Changing a minibinder against ribosomal protein S12

The target was 40S ribosomal protein S12 from Opisthokonta: MSDAGDAPAVDPPAEVEVAQEAPKGKMSVEDALQEVLKNALLHDGLARGLREAAKALDKRQAHLCVLVETCTEAEYIKLIVALCAEHNINLIKVGDAKVLGTWAGLCKIDREGNPRKIVGCSCVVVKDYGQESEGLNVLLEYFKNR

The starting binder was a helical protein of 78 residues: NNEEKKEKKKKIIKLLEKILKKIKQGAPTSEILELILEVLDIRKENSEYWDDYIKEYFSEILDLFIKFIKKEKKKKNN

Computed backbone of the complex, before any changes:
């Protein structure tokens, strides 16, 4: 009898394939937003604050609008949402004004690279994306599939 | 004082009337928006004068402005 010890490995087990559709290595939408805002900030392409954002939206200078609903008066929200809808500007909502302020550069960076003296920001509009990025592609796909 | 309060409310109401007139006239959206933003700035600094009448009037004006910009979008998409 031969001693062929080479059994084909049966595994990879029918390893559960359920999570295969989760894209590994892809940026989250939140990470993509941070990258897009960083690149736009460096290119001087942000309108920061509700007044400047509303004006940029109305002038059709905007490609993306980021809005915090939790600390913004309802009348401003109604106005911003309507302007985005009528000018076909992508709108994404975030939950925390200080986080958005950090992403929009309304802070000081300490010696360790950490944000300090963060000013909360209720609305930011991207007028110019600046450098192309993976984050931009992720955001554009996100809006396409919504 | 009461006289100062009445004058500040009159200023807010005059701006609301001006916005309504500009909407009905079909003025540029940028012109109407600037007036709306001016009212919102005044509200922020003078919230004590923002009674139920002014709140409702402004809400109606926002609804009209939204309808107006929807109308302007349709013209551009054609």
């Amino acid at each position: 009898m031969s001693d062929a010890g080479d059994a084909p490995a049966v595994d990879p087990p029918a390893e559960v394939e359920v999570a295969q559709e989760a894209p590994k290595g892809k940026m989250s939408v939140e990470d993509a937003l941070q990258e897009v805002l960083k690149n736009a900030l460096l290119h001087d392409g942000l309108a920061r604050g509700l007044r400047e954002a509303a004006k940029a939206l109305d002038k059709r200078q905007a490609h993306l609008c980021v809005l915090v609903e939790t600390c913004t008066e309802a009348e401003y929200i109604k106005l911003i949402v309507a302007l985005c809808a009528e000018h076909n500007i992508n709108l994404i909502k975030v939950g925390d004004a200080k986080v958005l302020g950090t992403w929009a550069g309304l802070c000081k960076i300490d010696r360790e690279g950490n944000p300090r003296k963060i000013v909360g920001c209720s609305c930011v509009v991207v007028k110019d994306y600046g450098q192309e990025s993976e984050g931009l592609n992720v955001l554009l796909e996100y809006f396409k599939n919504r | 004082n009461n006289e100062e309060k009445k004058e500040k409310k009159k200023k807010i109401i005059k701006l609301l009337e001006k916005i309504l007139k500009k909407i009905k006239q079909g003025a540029p959206t940028s012109e109407i928006l600037e007036l709306i933003l001016e009212v919102l700035d005044i509200r922020k600094e003078n919230s004590e004068y923002w009674d139920d009448y002014i709140k409702e009037y402004f809400s109606e004006i926002l609804d009209l402005f939204i309808k107006f910009i929807k109308k302007e979008k349709k013209k551009k998409n054609n």

The site lay mostly on target helices. It combined nonpolar groups (L50, A54, Y76, L79, A82, L83) with basic residues (R51, K55, K78), acidic ones (D58, E75, E86 and the loop residue E73) and H87. The binder faced it with helices 2 and 3. All structures and binding outcomes here were computed predictions, not assay results.

Each step modified the best design so far, called the parent, and only an improvement replaced it.

The first change, I69E on binder helix 3, was likely a setback. The isoleucine had rested against target E86. The glutamate formed a hydrogen bond to target H87 but sat near target D58, and repulsion between the acids probably outweighed that bond.

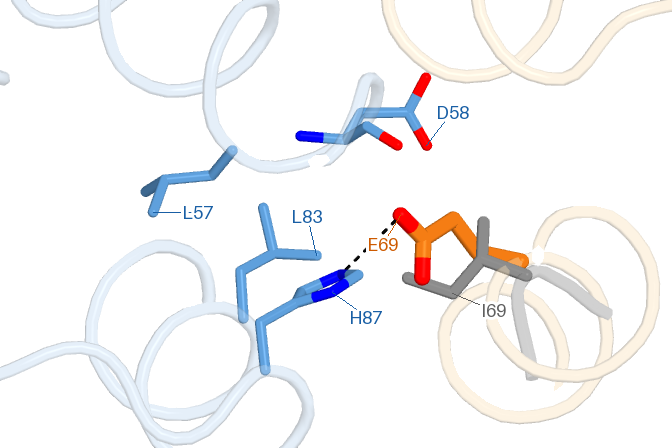
I69E near target L57, D58, L83 and H87, with the old binder laid onto the new pose, the old side chain gray, the new one orange and target residues blue. Throughout, dashed lines are the polar contacts of just the one model drawn; some don't hold up in repeat predictions, and the text doesn't count them.

With L37E on helix 2, predicted affinity fell sharply. The leucine had nestled against target R51, A54 and K55. The glutamate gained a salt bridge to K55 but lost A54, while binder L33 lost target L79 and binder E34 lost its bridge to R51. The position apparently needed a nonpolar side chain despite its basic surroundings.

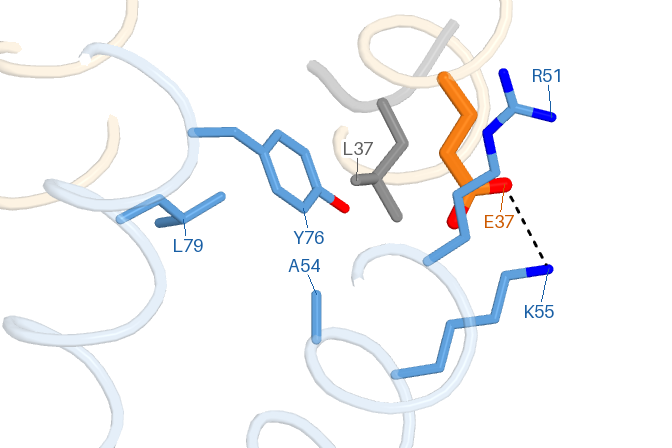
L37E with target R51, A54, K55, Y76 and L79.

In the models, the S59G variant bound about as strongly as the parent. Serine and glycine at this helix 3 position both only grazed target K78, so there seemed little to lose.

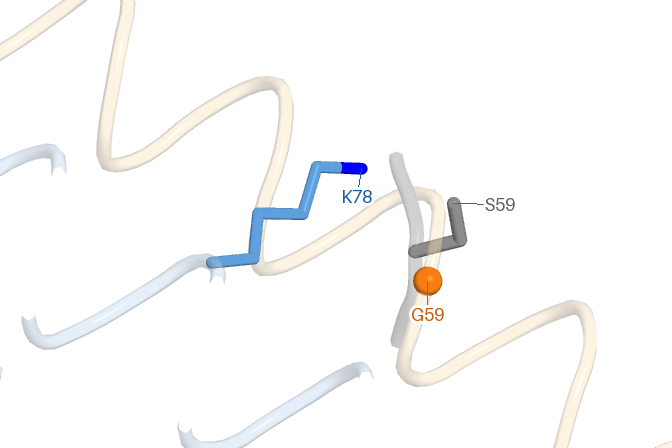
S59G beside target K78.

When L37W, S59T and I66W were made together, computed affinity dropped steeply. Binder L37 had lain against target R51, A54 and K55, S59 at the edge of K78, and I66 against K78 and A82. The variant could not be placed reliably on the target. The bulky tryptophans may have crowded the interface, but no single change could be blamed.

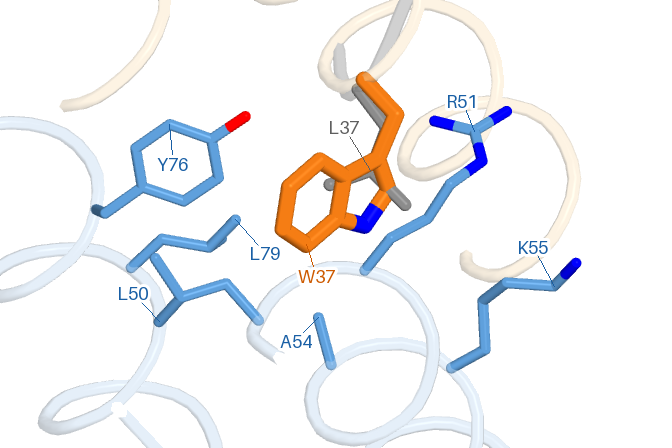
L37W with target L50, R51, A54, K55, Y76 and L79, the variant laid onto the earlier design's pose.

Introducing K76Y near the end of helix 3 left predicted binding steady. The lysine had been close to the similarly charged target R60, and the tyrosine found no lasting partner. That repulsion had probably cost little.

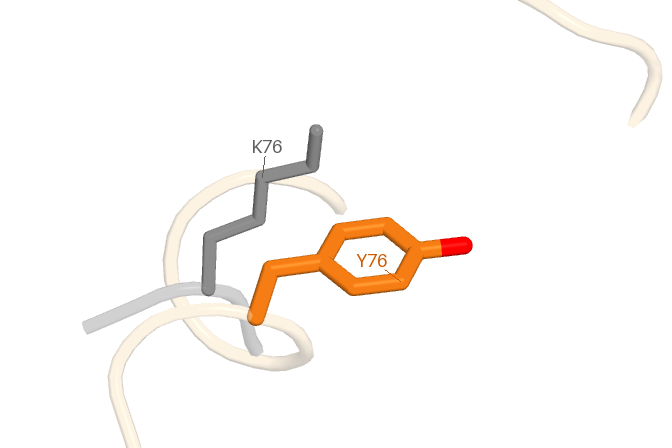
K76Y, with the old binder laid onto the new pose and no target residue near enough to draw.

The E34D, F65I, K70E mutant was expected to bind far less avidly than the parent. Binder E34 had paired with target R51, F65 had touched L79, and K70 had touched E86. No dependable binding geometry emerged. A shorter acid, a smaller hydrophobe and a new negative charge near E86 were all possible causes.

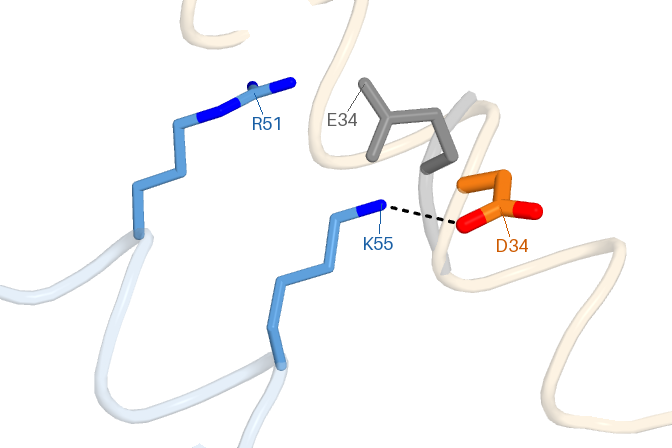
E34D with target R51 and K55.

I69R was likely an improvement, and it was carried forward. Where isoleucine had simply rested on target E86, arginine formed salt bridges with D58 and E86 and lay against L83 and E86. Some contacts disappeared, including the hydrogen bond from binder T29 to D58. Taken with I69E, this suggested that the acidic surroundings favored a long, positive side chain.

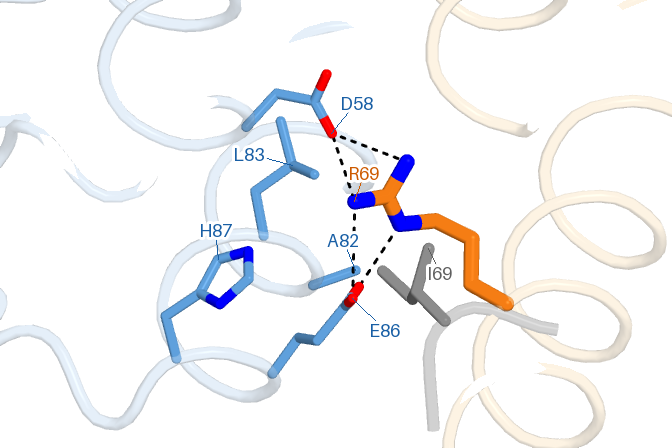
I69R among target D58, A82, L83, E86 and H87.

With K73E on helix 3, predicted affinity stayed about where it was. The lysine had donated a hydrogen bond to the backbone of target E86. The glutamate paired with target R60 but also approached the negative charge of E86, so gain and loss may have cancelled.

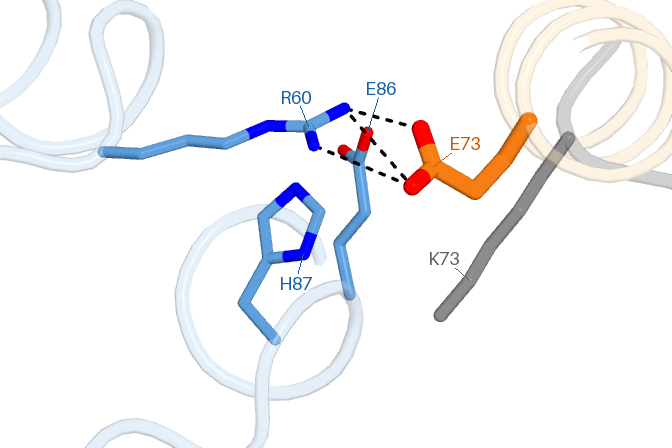
K73E with target R60, E86 and H87.

The variant combining L33R, D41F and L62K seemed, by computation, to bind much less strongly than the parent. Binder L33 had contacted target D58 and L79, D41 had bridged to R51, and L62 had lain along E75 and K78. The prediction settled on no credible complex. Charging the leucine positions and removing the acid could each have hurt, but their effects were not separated.

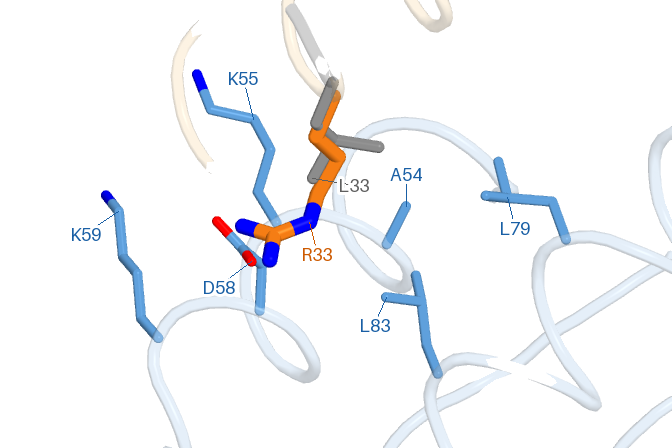
L33R with target A54, K55, D58, K59, L79 and L83, the variant laid onto the earlier design's pose.

When helix 3 was modified by L62N, predicted affinity rose, and this variant became the parent. The leucine's contact with target E75 and K78 gave way to hydrogen bonds with the side chain and backbone of E75. Binder S59 also switched its hydrogen bond from K78 to E75. A compact amide seemed to suit this polar spot, even though binder D63 now lay near the like charge of E75.

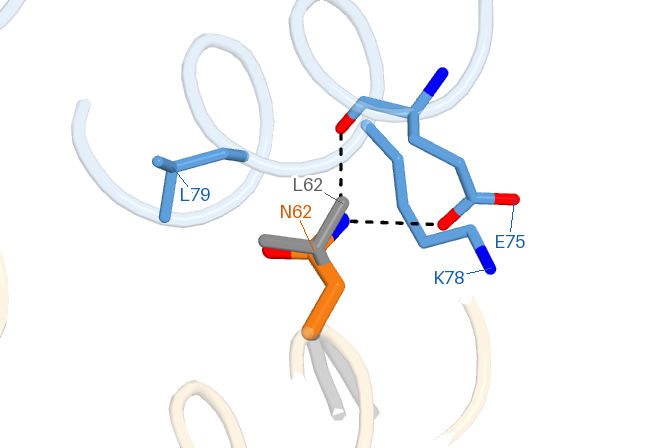
L62N with target E75, K78 and L79.

Introducing K73L brought no clear shift in modelled binding. The leucine leaned on target E86 in place of the lysine's backbone hydrogen bond, and small gains and losses occurred elsewhere. With lysine, glutamate and leucine all faring alike, position 73 looked tolerant.

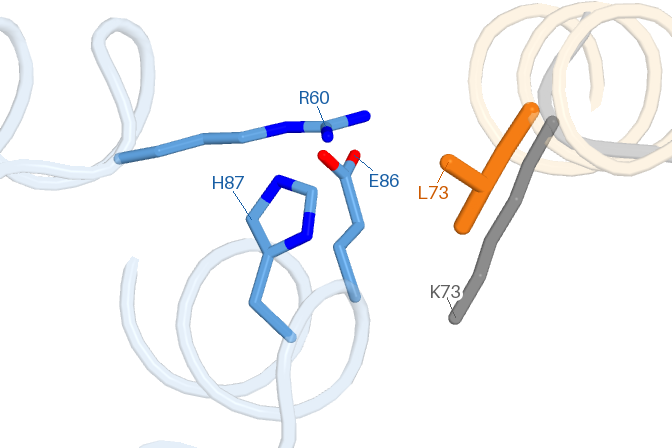
K73L with target R60, E86 and H87.

The E38D, D41E, E56S mutant was expected to bind more avidly than the parent, and all three changes were kept. On helix 2, E38 had only brushed target R51, whereas D38 formed a salt bridge with it, and E41 preserved the bridge made by D41. Position 56 on helix 3 had no stable contact before or after. Binder L33 regained target L79, and binder L37 reached target L50. A better fit of the acids around R51 was a plausible explanation, though no change was tested alone.

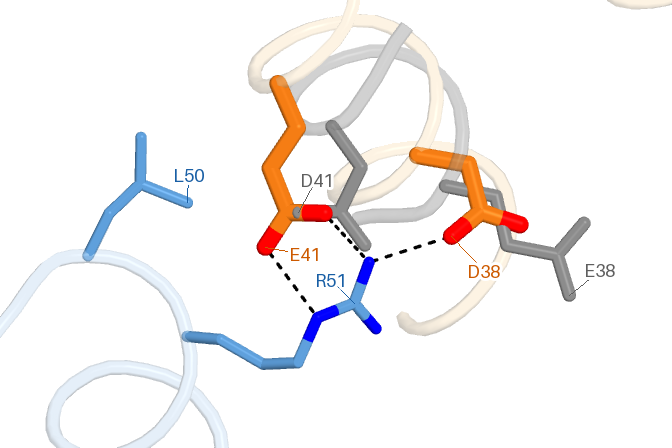
D41E and E38D with target L50 and R51.

F58I on helix 3 was likely a setback. The phenylalanine had lain against target E75, which the isoleucine scarcely reached, and binder L37 and L40 both lost target L50. The broad ring may have helped seat the neighboring helix as well as covering E75.

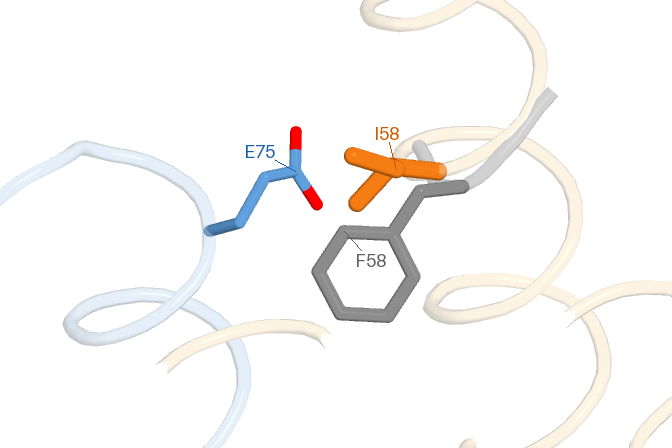
F58I beside target E75.

With R43Q on helix 2, predicted affinity was about unchanged. Glutamine stayed against target E73 and replaced the arginine's salt bridge with a hydrogen bond. A neutral donor apparently served as well as a charged one.

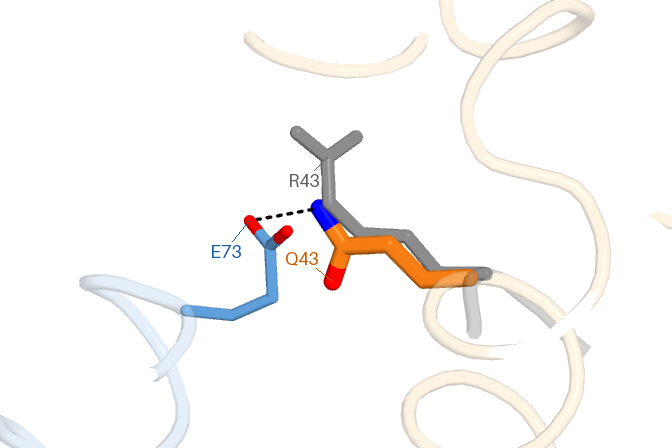
R43Q beside target E73.

The K44M variant appeared in the models to bind about as well as the parent. On helix 2, the lysine had hardly reached target L50, whereas the methionine contacted L50 and E73, and binder L40 picked up target E75. The contacts did not explain why this brought no benefit.

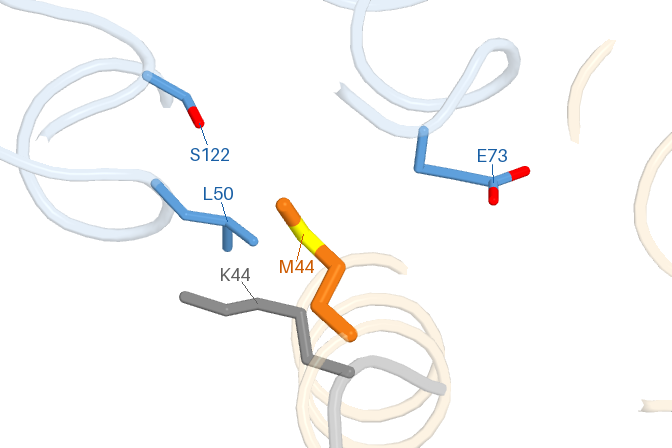
K44M with target L50, E73 and S122.

When the binder was modified by D63K, its computed affinity held steady. The aspartate on helix 3 had paired with target K78 while sitting near the negative E75, and the lysine engaged neither. An attraction and a repulsion were probably removed together.

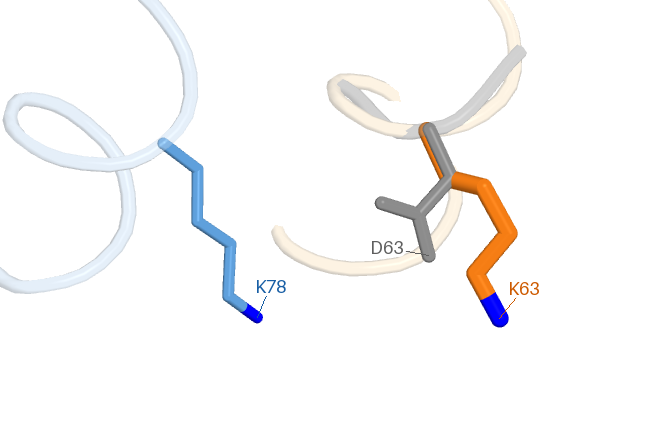
D63K beside target K78.

Introducing E17D, R43Q and S47P together left predicted binding much the same. Binder Q43 again hydrogen-bonded to target E73 in place of the salt bridge. Position 17 in helix 1 and position 47 in a loop made no persistent target contact before or after, consistent with their tolerance of these changes.

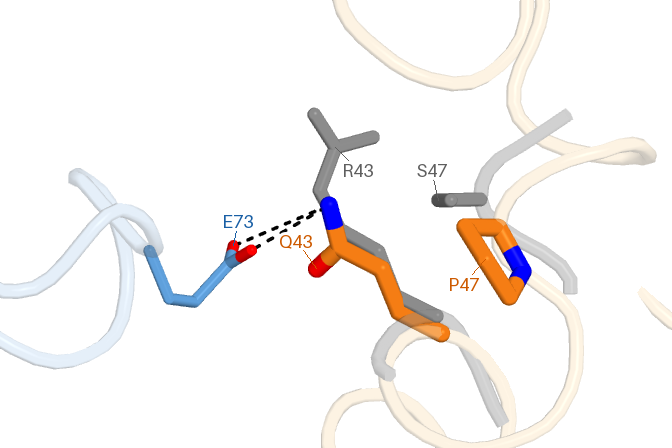
R43Q and S47P with target E73.

The N62Y mutant was expected to bind less avidly than the parent. Tyrosine lay against target K78 and L79 and hydrogen-bonded to the backbone of K78, but gave up the asparagine's bonds to E75. Binder S59 lost its bond to E75, and binder E41 traded its bridge with R51 for a hydrogen bond to Y76. Binder R43 and W50 gained polar contacts with E75, apparently too little to compensate. Like leucine, tyrosine seemed a poorer match here than the small amide.

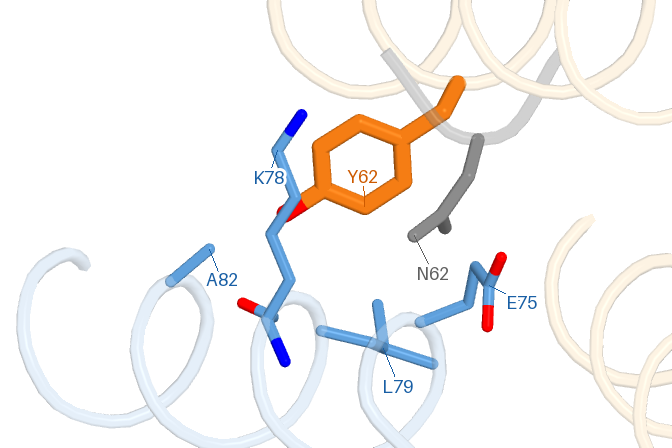
N62Y with target E75, K78, L79 and A82.

The best design carried E38D, D41E, E56S, L62N and I69R. It was predicted to bind far better than the start, with a confidently modelled interface: NNEEKKEKKKKIIKLLEKILKKIKQGAPTSEILELILDVLEIRKENSEYWDDYIKSYFSEINDLFIKFRKKEKKKKNN

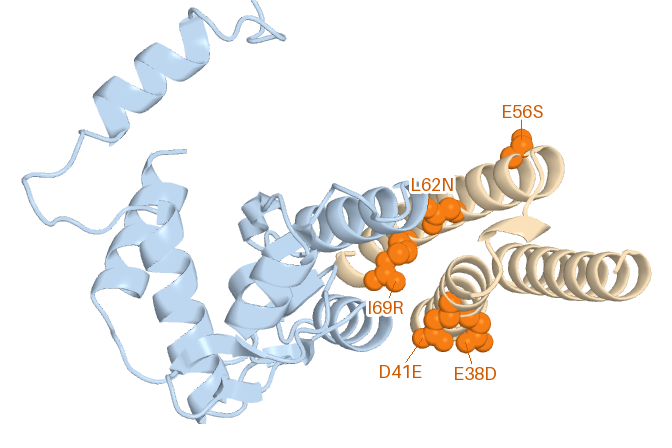
The final complex, with the target pale blue, the binder pale orange and side chains that differ from the start as orange spheres.

For this target, the predictions favored a nonpolar core flanked by well-matched polar groups. Binder L37 lay against target L50, R51, A54 and K55, supported by binder L33, L40, F65 and I66, although those four were never changed singly. Acids at binder positions 34, 38 and 41 surrounded target R51. On helix 3, the models preferred an aromatic ring at 58 and a small amide at 62, both facing target E75, and an arginine at 69 spanning target D58 and E86. Positions 43, 44, 59, 63, 73 and 76 accepted the substitutions tried without a clear gain.

The predictions argued against an acid at 37 or 69, isoleucine at 58, and leucine or tyrosine at 62. They also urged caution in changing several core positions at once to bulky or charged residues.